The target is the formate dehydrogenase family accessory protein FdhD from Burkholderiales: MRATGGIHAAAWCDRDGAVLEVSEDVGRHNALDKLIGRLARRRADLRAGFVFLSSRASYELVRKAARVGIPMIATISAPTSLAIDVAREARVRLLGFCRNDGFVEYVSPDALPLPEPTRAQPHALTAR

The starting binder is a 112-residue nanobody: EVQLVESGGGLVQAGGSLRLSCVASGITIGSRIMAWYRQPPGNERDWVATIIQDVLFYADSVKGRFTVSRDNAKNTLYLQMNSLEPEDTATYYCWDVGKDIWGQGTLVTVSS

The site comprises target strands carrying Ala9, Val22, Phe50 and Phe52, and loops carrying Asp16, Gly17, Val19 and Phe97. Initially, the nanobody's CDR1 loop lies along target Asp16 to Val19, CDR2 reaches the strands, and CDR3 meets target Phe97.

Every structure and outcome here comes from computation, with nothing measured. Numbering is sequential along each chain and follows no antibody scheme. Each variant mutates the working design, meaning the best binder so far.

## Variant 1

Q: How does mutating isoleucine 33 to methionine change binding?

A: It erodes predicted binding. In CDR1, Ile33 rests against target Val19 and Phe52, whereas the methionine variant cannot be placed reliably. Both side chains are hydrophobic, so isoleucine's branched shape may matter.

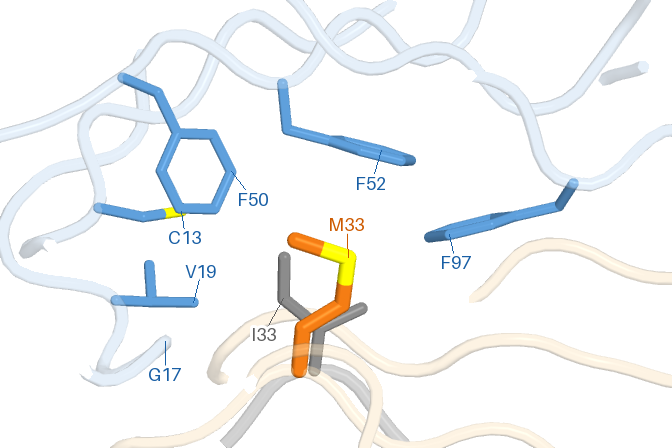
Isoleucine 33 to methionine near target Val19 and Phe52, with the old side chain gray, the new orange and target residues blue. Dashes in these pictures mark polar contacts in a single prediction; the text counts only contacts that most of the models share.

## Variant 2

Q: Would serine 31 to asparagine with isoleucine 33 to tyrosine give a better binder?

A: No, a worse one is predicted. Binder Ser31 shares a backbone hydrogen bond with target Val19, which Ile33 also touches. The variant's placement is uncertain. Tyrosine may crowd the site, but the two effects cannot be separated.

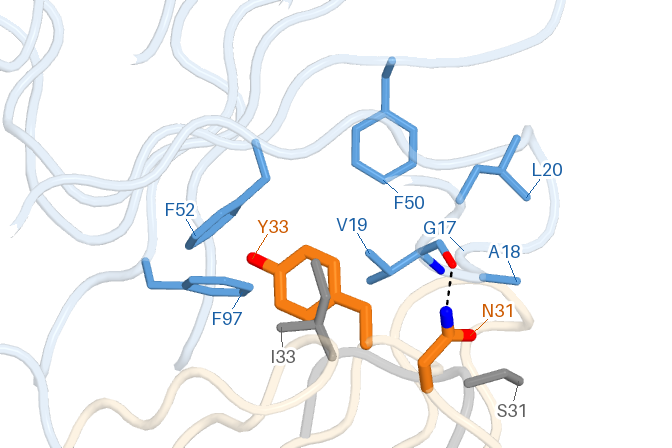
Serine 31 to asparagine and isoleucine 33 to tyrosine, near target Val19 and Phe52.

## Variant 3

Q: Does arginine 32 to glycine make binding tighter or looser?

A: Looser, by prediction. Arg32 in CDR1 hydrogen-bonds to the backbone of target Asp16 and lies against target Gly17. Glycine yields no dependable arrangement, perhaps because it removes that side chain and makes the loop more flexible.

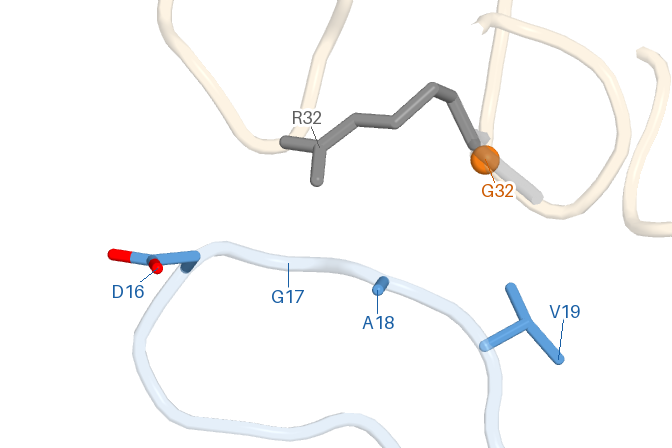
Arginine 32 to glycine, overlaid on the earlier pose near target Asp16 and Gly17.

## Variant 4

Q: What do isoleucine 33 to tryptophan and threonine 50 to phenylalanine do to binding?

A: They weaken predicted binding. Large rings replace binder Ile33, against target Val19 and Phe52, and CDR2's Thr50, which grazes target Ile76. The resulting complex is too uncertain to read. Crowding is plausible, though neither mutation is isolated.

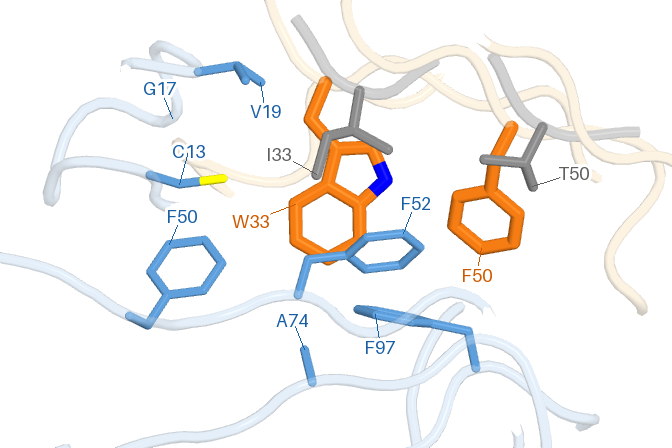
Isoleucine 33 to tryptophan and threonine 50 to phenylalanine, near target Val19, Phe52 and Phe97.

## Variant 5

Q: Would glycine 98 to isoleucine give a better binder?

A: Yes, a far better one is predicted, and it becomes the working design. Gly98 in CDR3 only brushes target Asp16 and Gly17, while isoleucine nestles against target Gly17, Phe50, Phe52 and Phe97. The binder shifts, and its Trp47 and Phe57 leave target Ile76. Covering the aromatic patch probably outweighs those losses.

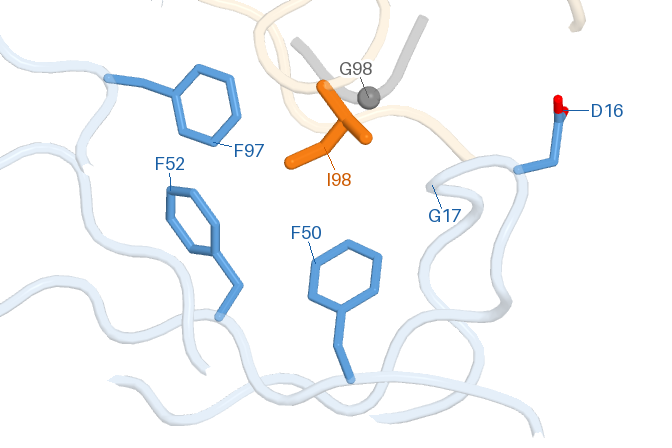
Glycine 98 to isoleucine near target Phe50, Phe52 and Phe97.

## Variant 6

Q: Does serine 31 to alanine tighten or loosen binding?

A: Neither; predicted binding is similar, and serine stays. Alanine keeps the hydrogen bond to target Val19, presumably because that bond uses only backbone atoms.

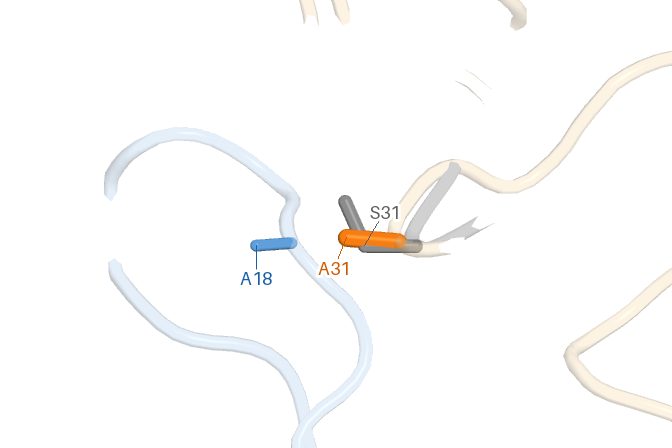
Serine 31 to alanine near target Ala18.

## Variant 7

Q: How does glutamine 53 to arginine affect binding?

A: It leaves predicted binding about as is and is not adopted. Gln53 in CDR2 leans on target Val22, while arginine skims target Val19 through Val22. The glutamine contact seems to contribute little.

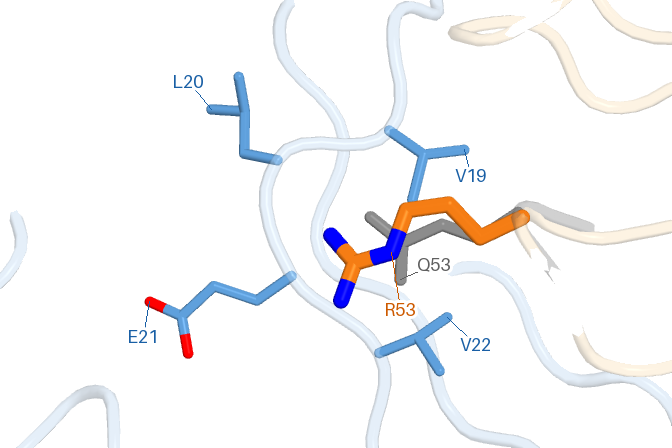
Glutamine 53 to arginine near target Val19 through Val22.

## Variant 8

Q: Would isoleucine 51 to glutamine with isoleucine 98 to aspartate improve the binder?

A: No, it is predicted to be far worse. Binder Ile51 has no consistent target contact, while Ile98 covers the target's phenylalanines. The variant finds no convincing placement. A charge probably suits that patch poorly, although Gln51 could also disturb the nanobody's fold.

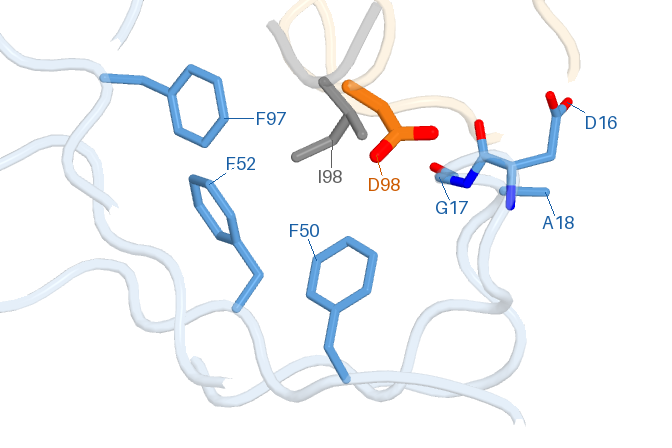
Isoleucine 98 to aspartate, overlaid on the earlier pose near target Phe50, Phe52 and Phe97.

## Variant 9

Q: With aspartate 100 to asparagine, does the nanobody bind more tightly or more loosely?

A: More tightly, as modelled, and this becomes the working design. Asp100 in CDR3 sits against target Phe103, while asparagine only brushes target Asp101, Gly102 and Phe103. These contacts do not explain the gain, though removing a negative charge near target Asp101 may ease repulsion.

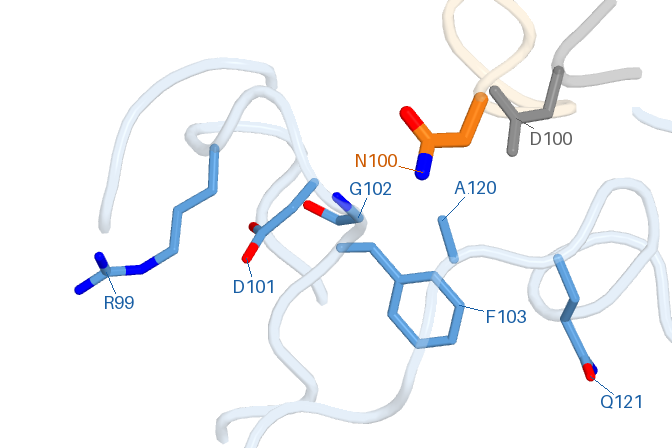
Aspartate 100 to asparagine near target Asp101, Gly102 and Phe103.

## Variant 10

Q: How do isoleucine 33 to valine and isoleucine 52 to methionine change binding?

A: They sharply erode predicted binding. Both isoleucines touch target Val19 and Phe52. Their replacements keep Phe52 but lose Val19, and methionine adds target Ala9. Uncovering Val19 may be the cost, but neither mutation can be blamed alone.

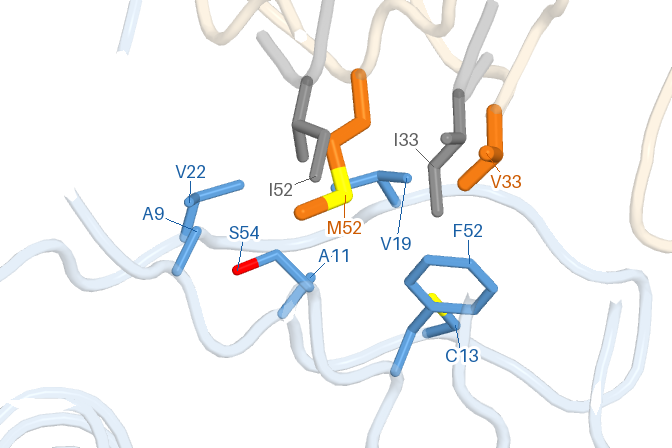
Isoleucine 33 to valine and isoleucine 52 to methionine, near target Ala9, Val19 and Phe52.

## Variant 11

Q: Would leucine 56 to isoleucine with phenylalanine 57 to arginine make a better binder?

A: No, an equivalent one is expected, so neither is kept. In CDR2, position 56 loses a glancing contact with target Arg2. Arg57 gives up target Ala9 but hydrogen-bonds to target His8 and the Ser54 backbone. Binder Val55 takes up Ala9, while binder Trp102 leaves target Asn100. The exchanges appear to cancel.

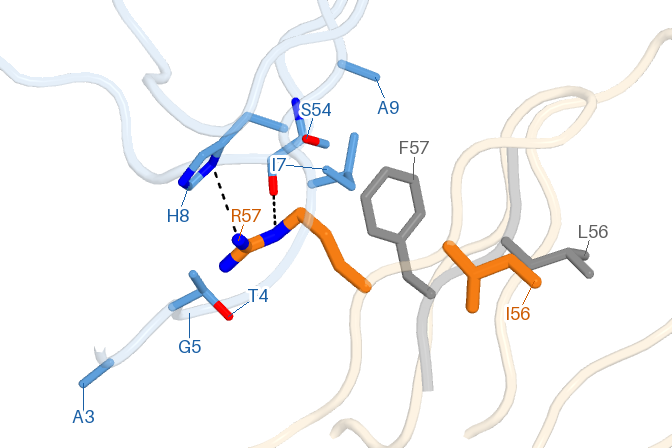
Leucine 56 to isoleucine and phenylalanine 57 to arginine, near target His8, Ala9 and Ser54.

## Variant 12

Q: Now that the binder carries Asn100, does glutamine 53 to arginine tighten or loosen binding?

A: Neither, by prediction, and the working design stands. Glutamine here touches target Val19 and Val22. Arginine keeps Val22 and trades Val19 for a hydrogen bond to the target's Leu20 backbone, apparently an even swap.

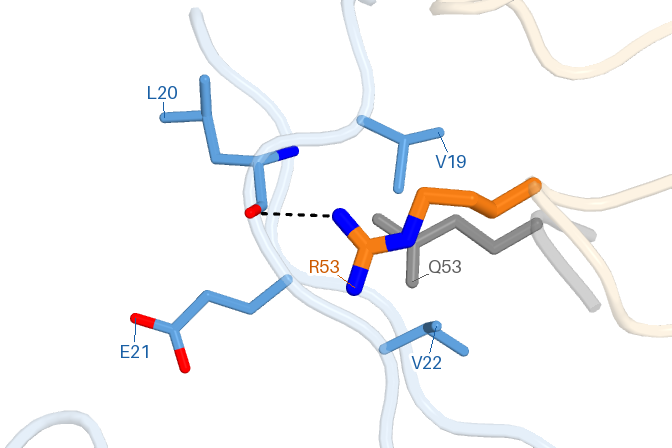
Glutamine 53 to arginine near target Val19, Leu20 and Val22.

## Variant 13

Q: What does phenylalanine 57 to histidine do to binding?

A: Computed binding hardly changes, so phenylalanine stays. Histidine loses target Ala9 but hydrogen-bonds to target Ser54 and the Ile7 backbone. Binder Val55 gains target Ile7 and Ala9, while binder Ile52 and Gln53 lose target Val19. Polar contacts seem able to substitute for nonpolar ones here.

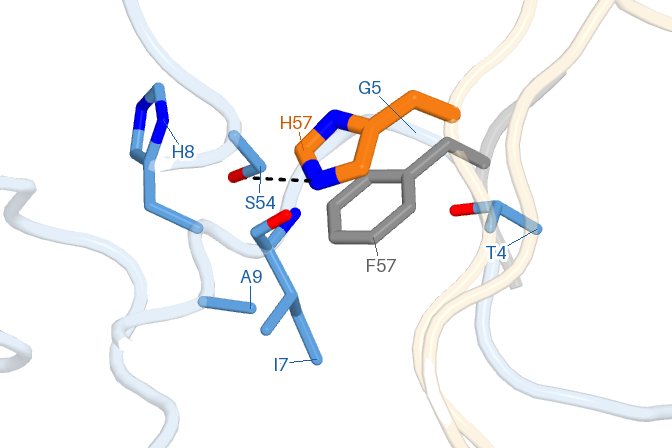
Phenylalanine 57 to histidine near target Ile7, Ala9 and Ser54.

## Variant 14

Q: Would valine 97 to alanine give a better binder?

A: No, a far worse one is predicted. Val97 in CDR3 spans target Phe52 and Phe97, but alanine reaches only Phe97. Binder Ile98 also loses Phe52, and peripheral contacts rearrange. The smaller side chain probably leaves a gap in the hydrophobic center.

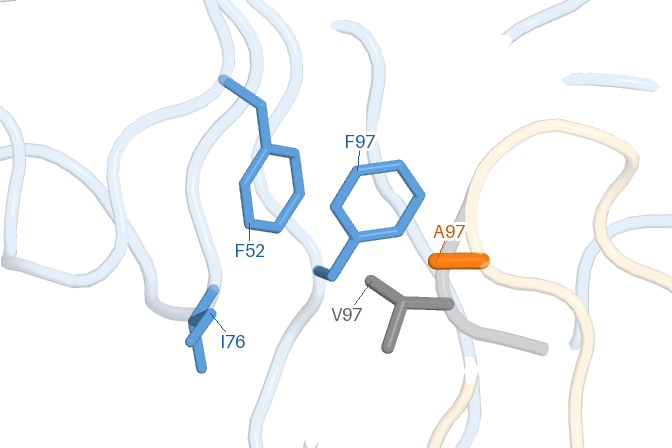
Valine 97 to alanine near target Phe52, Ile76 and Phe97.

## Variant 15

Q: Is binding tighter or looser with threonine 50 to serine?

A: It is predicted to be about the same, and threonine stays. Either residue only grazes target Ile76, suggesting that the methyl group matters little. A new backbone hydrogen bond from binder Lys99 to target Thr118 brings no evident benefit.

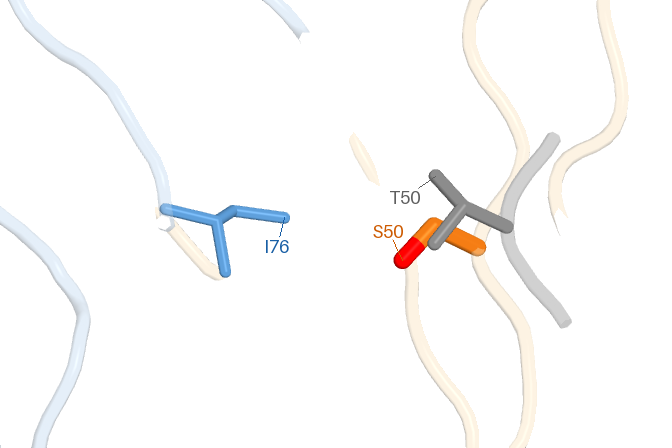
Threonine 50 to serine near target Ile76.

## Variant 16

Q: How do glutamine 53 to glycine and aspartate 54 to tryptophan change binding?

A: They boost predicted binding, and both enter the working design. In CDR2, Asp54 has no lasting contact, whereas tryptophan lies on target Val22. Gly53 largely withdraws from target Val19 and Val22, and binder Ile52 loses Val19. Binder Val55 gains target Ala9, and binder Asn100 hydrogen-bonds to the target's Asp101 backbone. Glycine may let the ring settle, but the credit belongs to the pair.

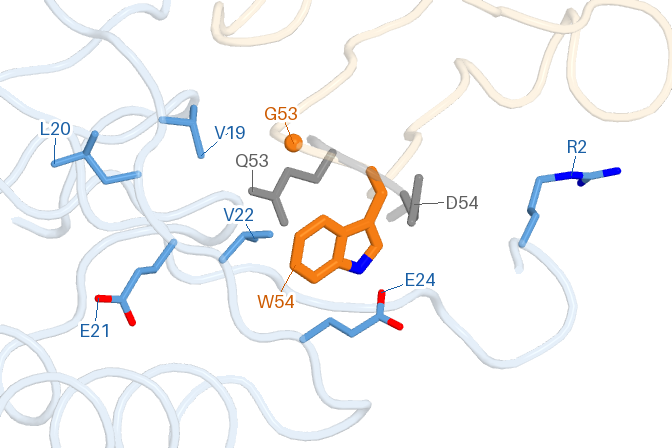
Glutamine 53 to glycine and aspartate 54 to tryptophan, near target Val19 and Val22.

## Variant 17

Q: Would isoleucine 98 to glutamate improve on the working design?

A: No, the prediction is far worse. The binder adopts a different pose, with position 98 leaving target Gly17 and the phenylalanines for target Ala9. The likely cause is the cost of burying a carboxylate among aromatic rings, consistent with the earlier aspartate variant.

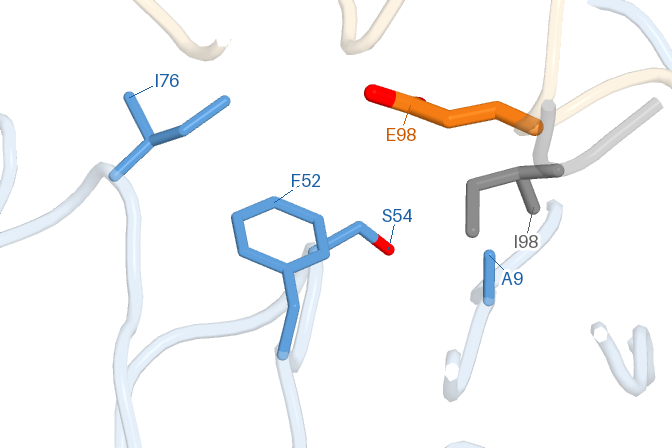
Isoleucine 98 to glutamate near target Ala9 and Phe52, with the old binder overlaid on the new pose.

## Variant 18

Q: Do isoleucine 52 to methionine and valine 55 to asparagine tighten or loosen binding?

A: They greatly loosen predicted binding. Methionine keeps target Phe52 and exchanges target Ser54 for Ala9 and Ala11. Asparagine replaces valine's packing against target Ala9 and Glu24 with a hydrogen bond to Glu24. Both Met52 variants fare badly, hinting at poor fit, but neither isolates it.

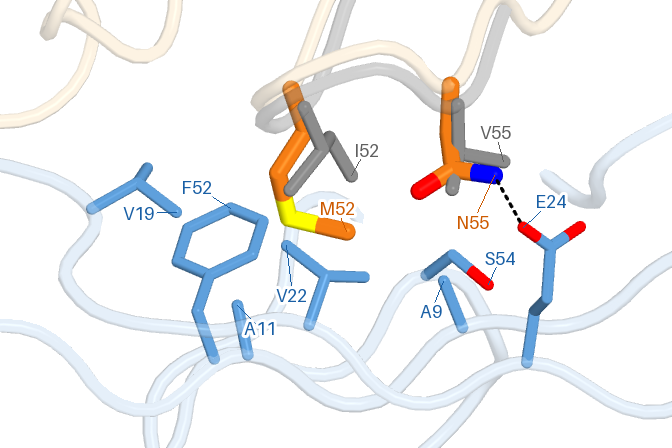
Isoleucine 52 to methionine and valine 55 to asparagine, near target Ala9, Glu24 and Phe52.

## What the target wants

The best design overall is variant 16: EVQLVESGGGLVQAGGSLRLSCVASGITIGSRIMAWYRQPPGNERDWVATIIGWVLFYADSVKGRFTVSRDNAKNTLYLQMNSLEPEDTATYYCWDVIKNIWGQGTLVTVSS

It carries glycine 98 to isoleucine, aspartate 100 to asparagine, glutamine 53 to glycine and aspartate 54 to tryptophan. It is predicted to bind far better than the start, with moderate confidence in the modelled interface.

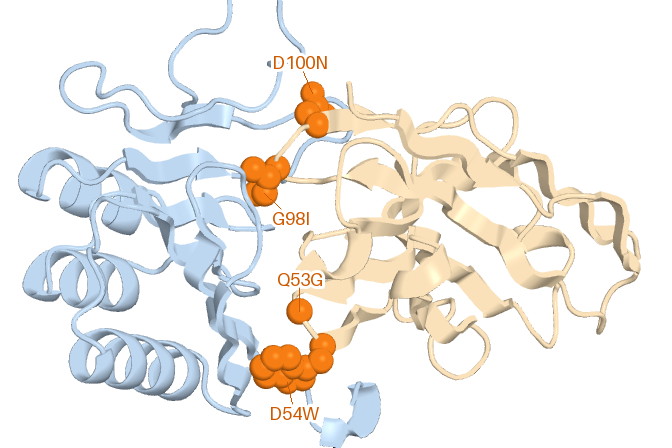
The final complex, with the target pale blue, the binder pale orange and mutated side chains as orange spheres.

The predictions favor branched hydrophobic side chains over the target's Phe50, Phe52, Phe97 and Val19, supplied by binder Ile98, Val97 and Ile33, and probably Ile52. Around that center they favor binder Arg32, neutral asparagine over aspartate at 100, and Gly53 paired with Trp54. Binder positions 31, 50 and 57 accept some substitutions without gain. The predictions argue against negative charge at 98, shrinking 97, glycine at 32 and replacing Ile33, and, less certainly, against methionine at 52 or asparagine at 55.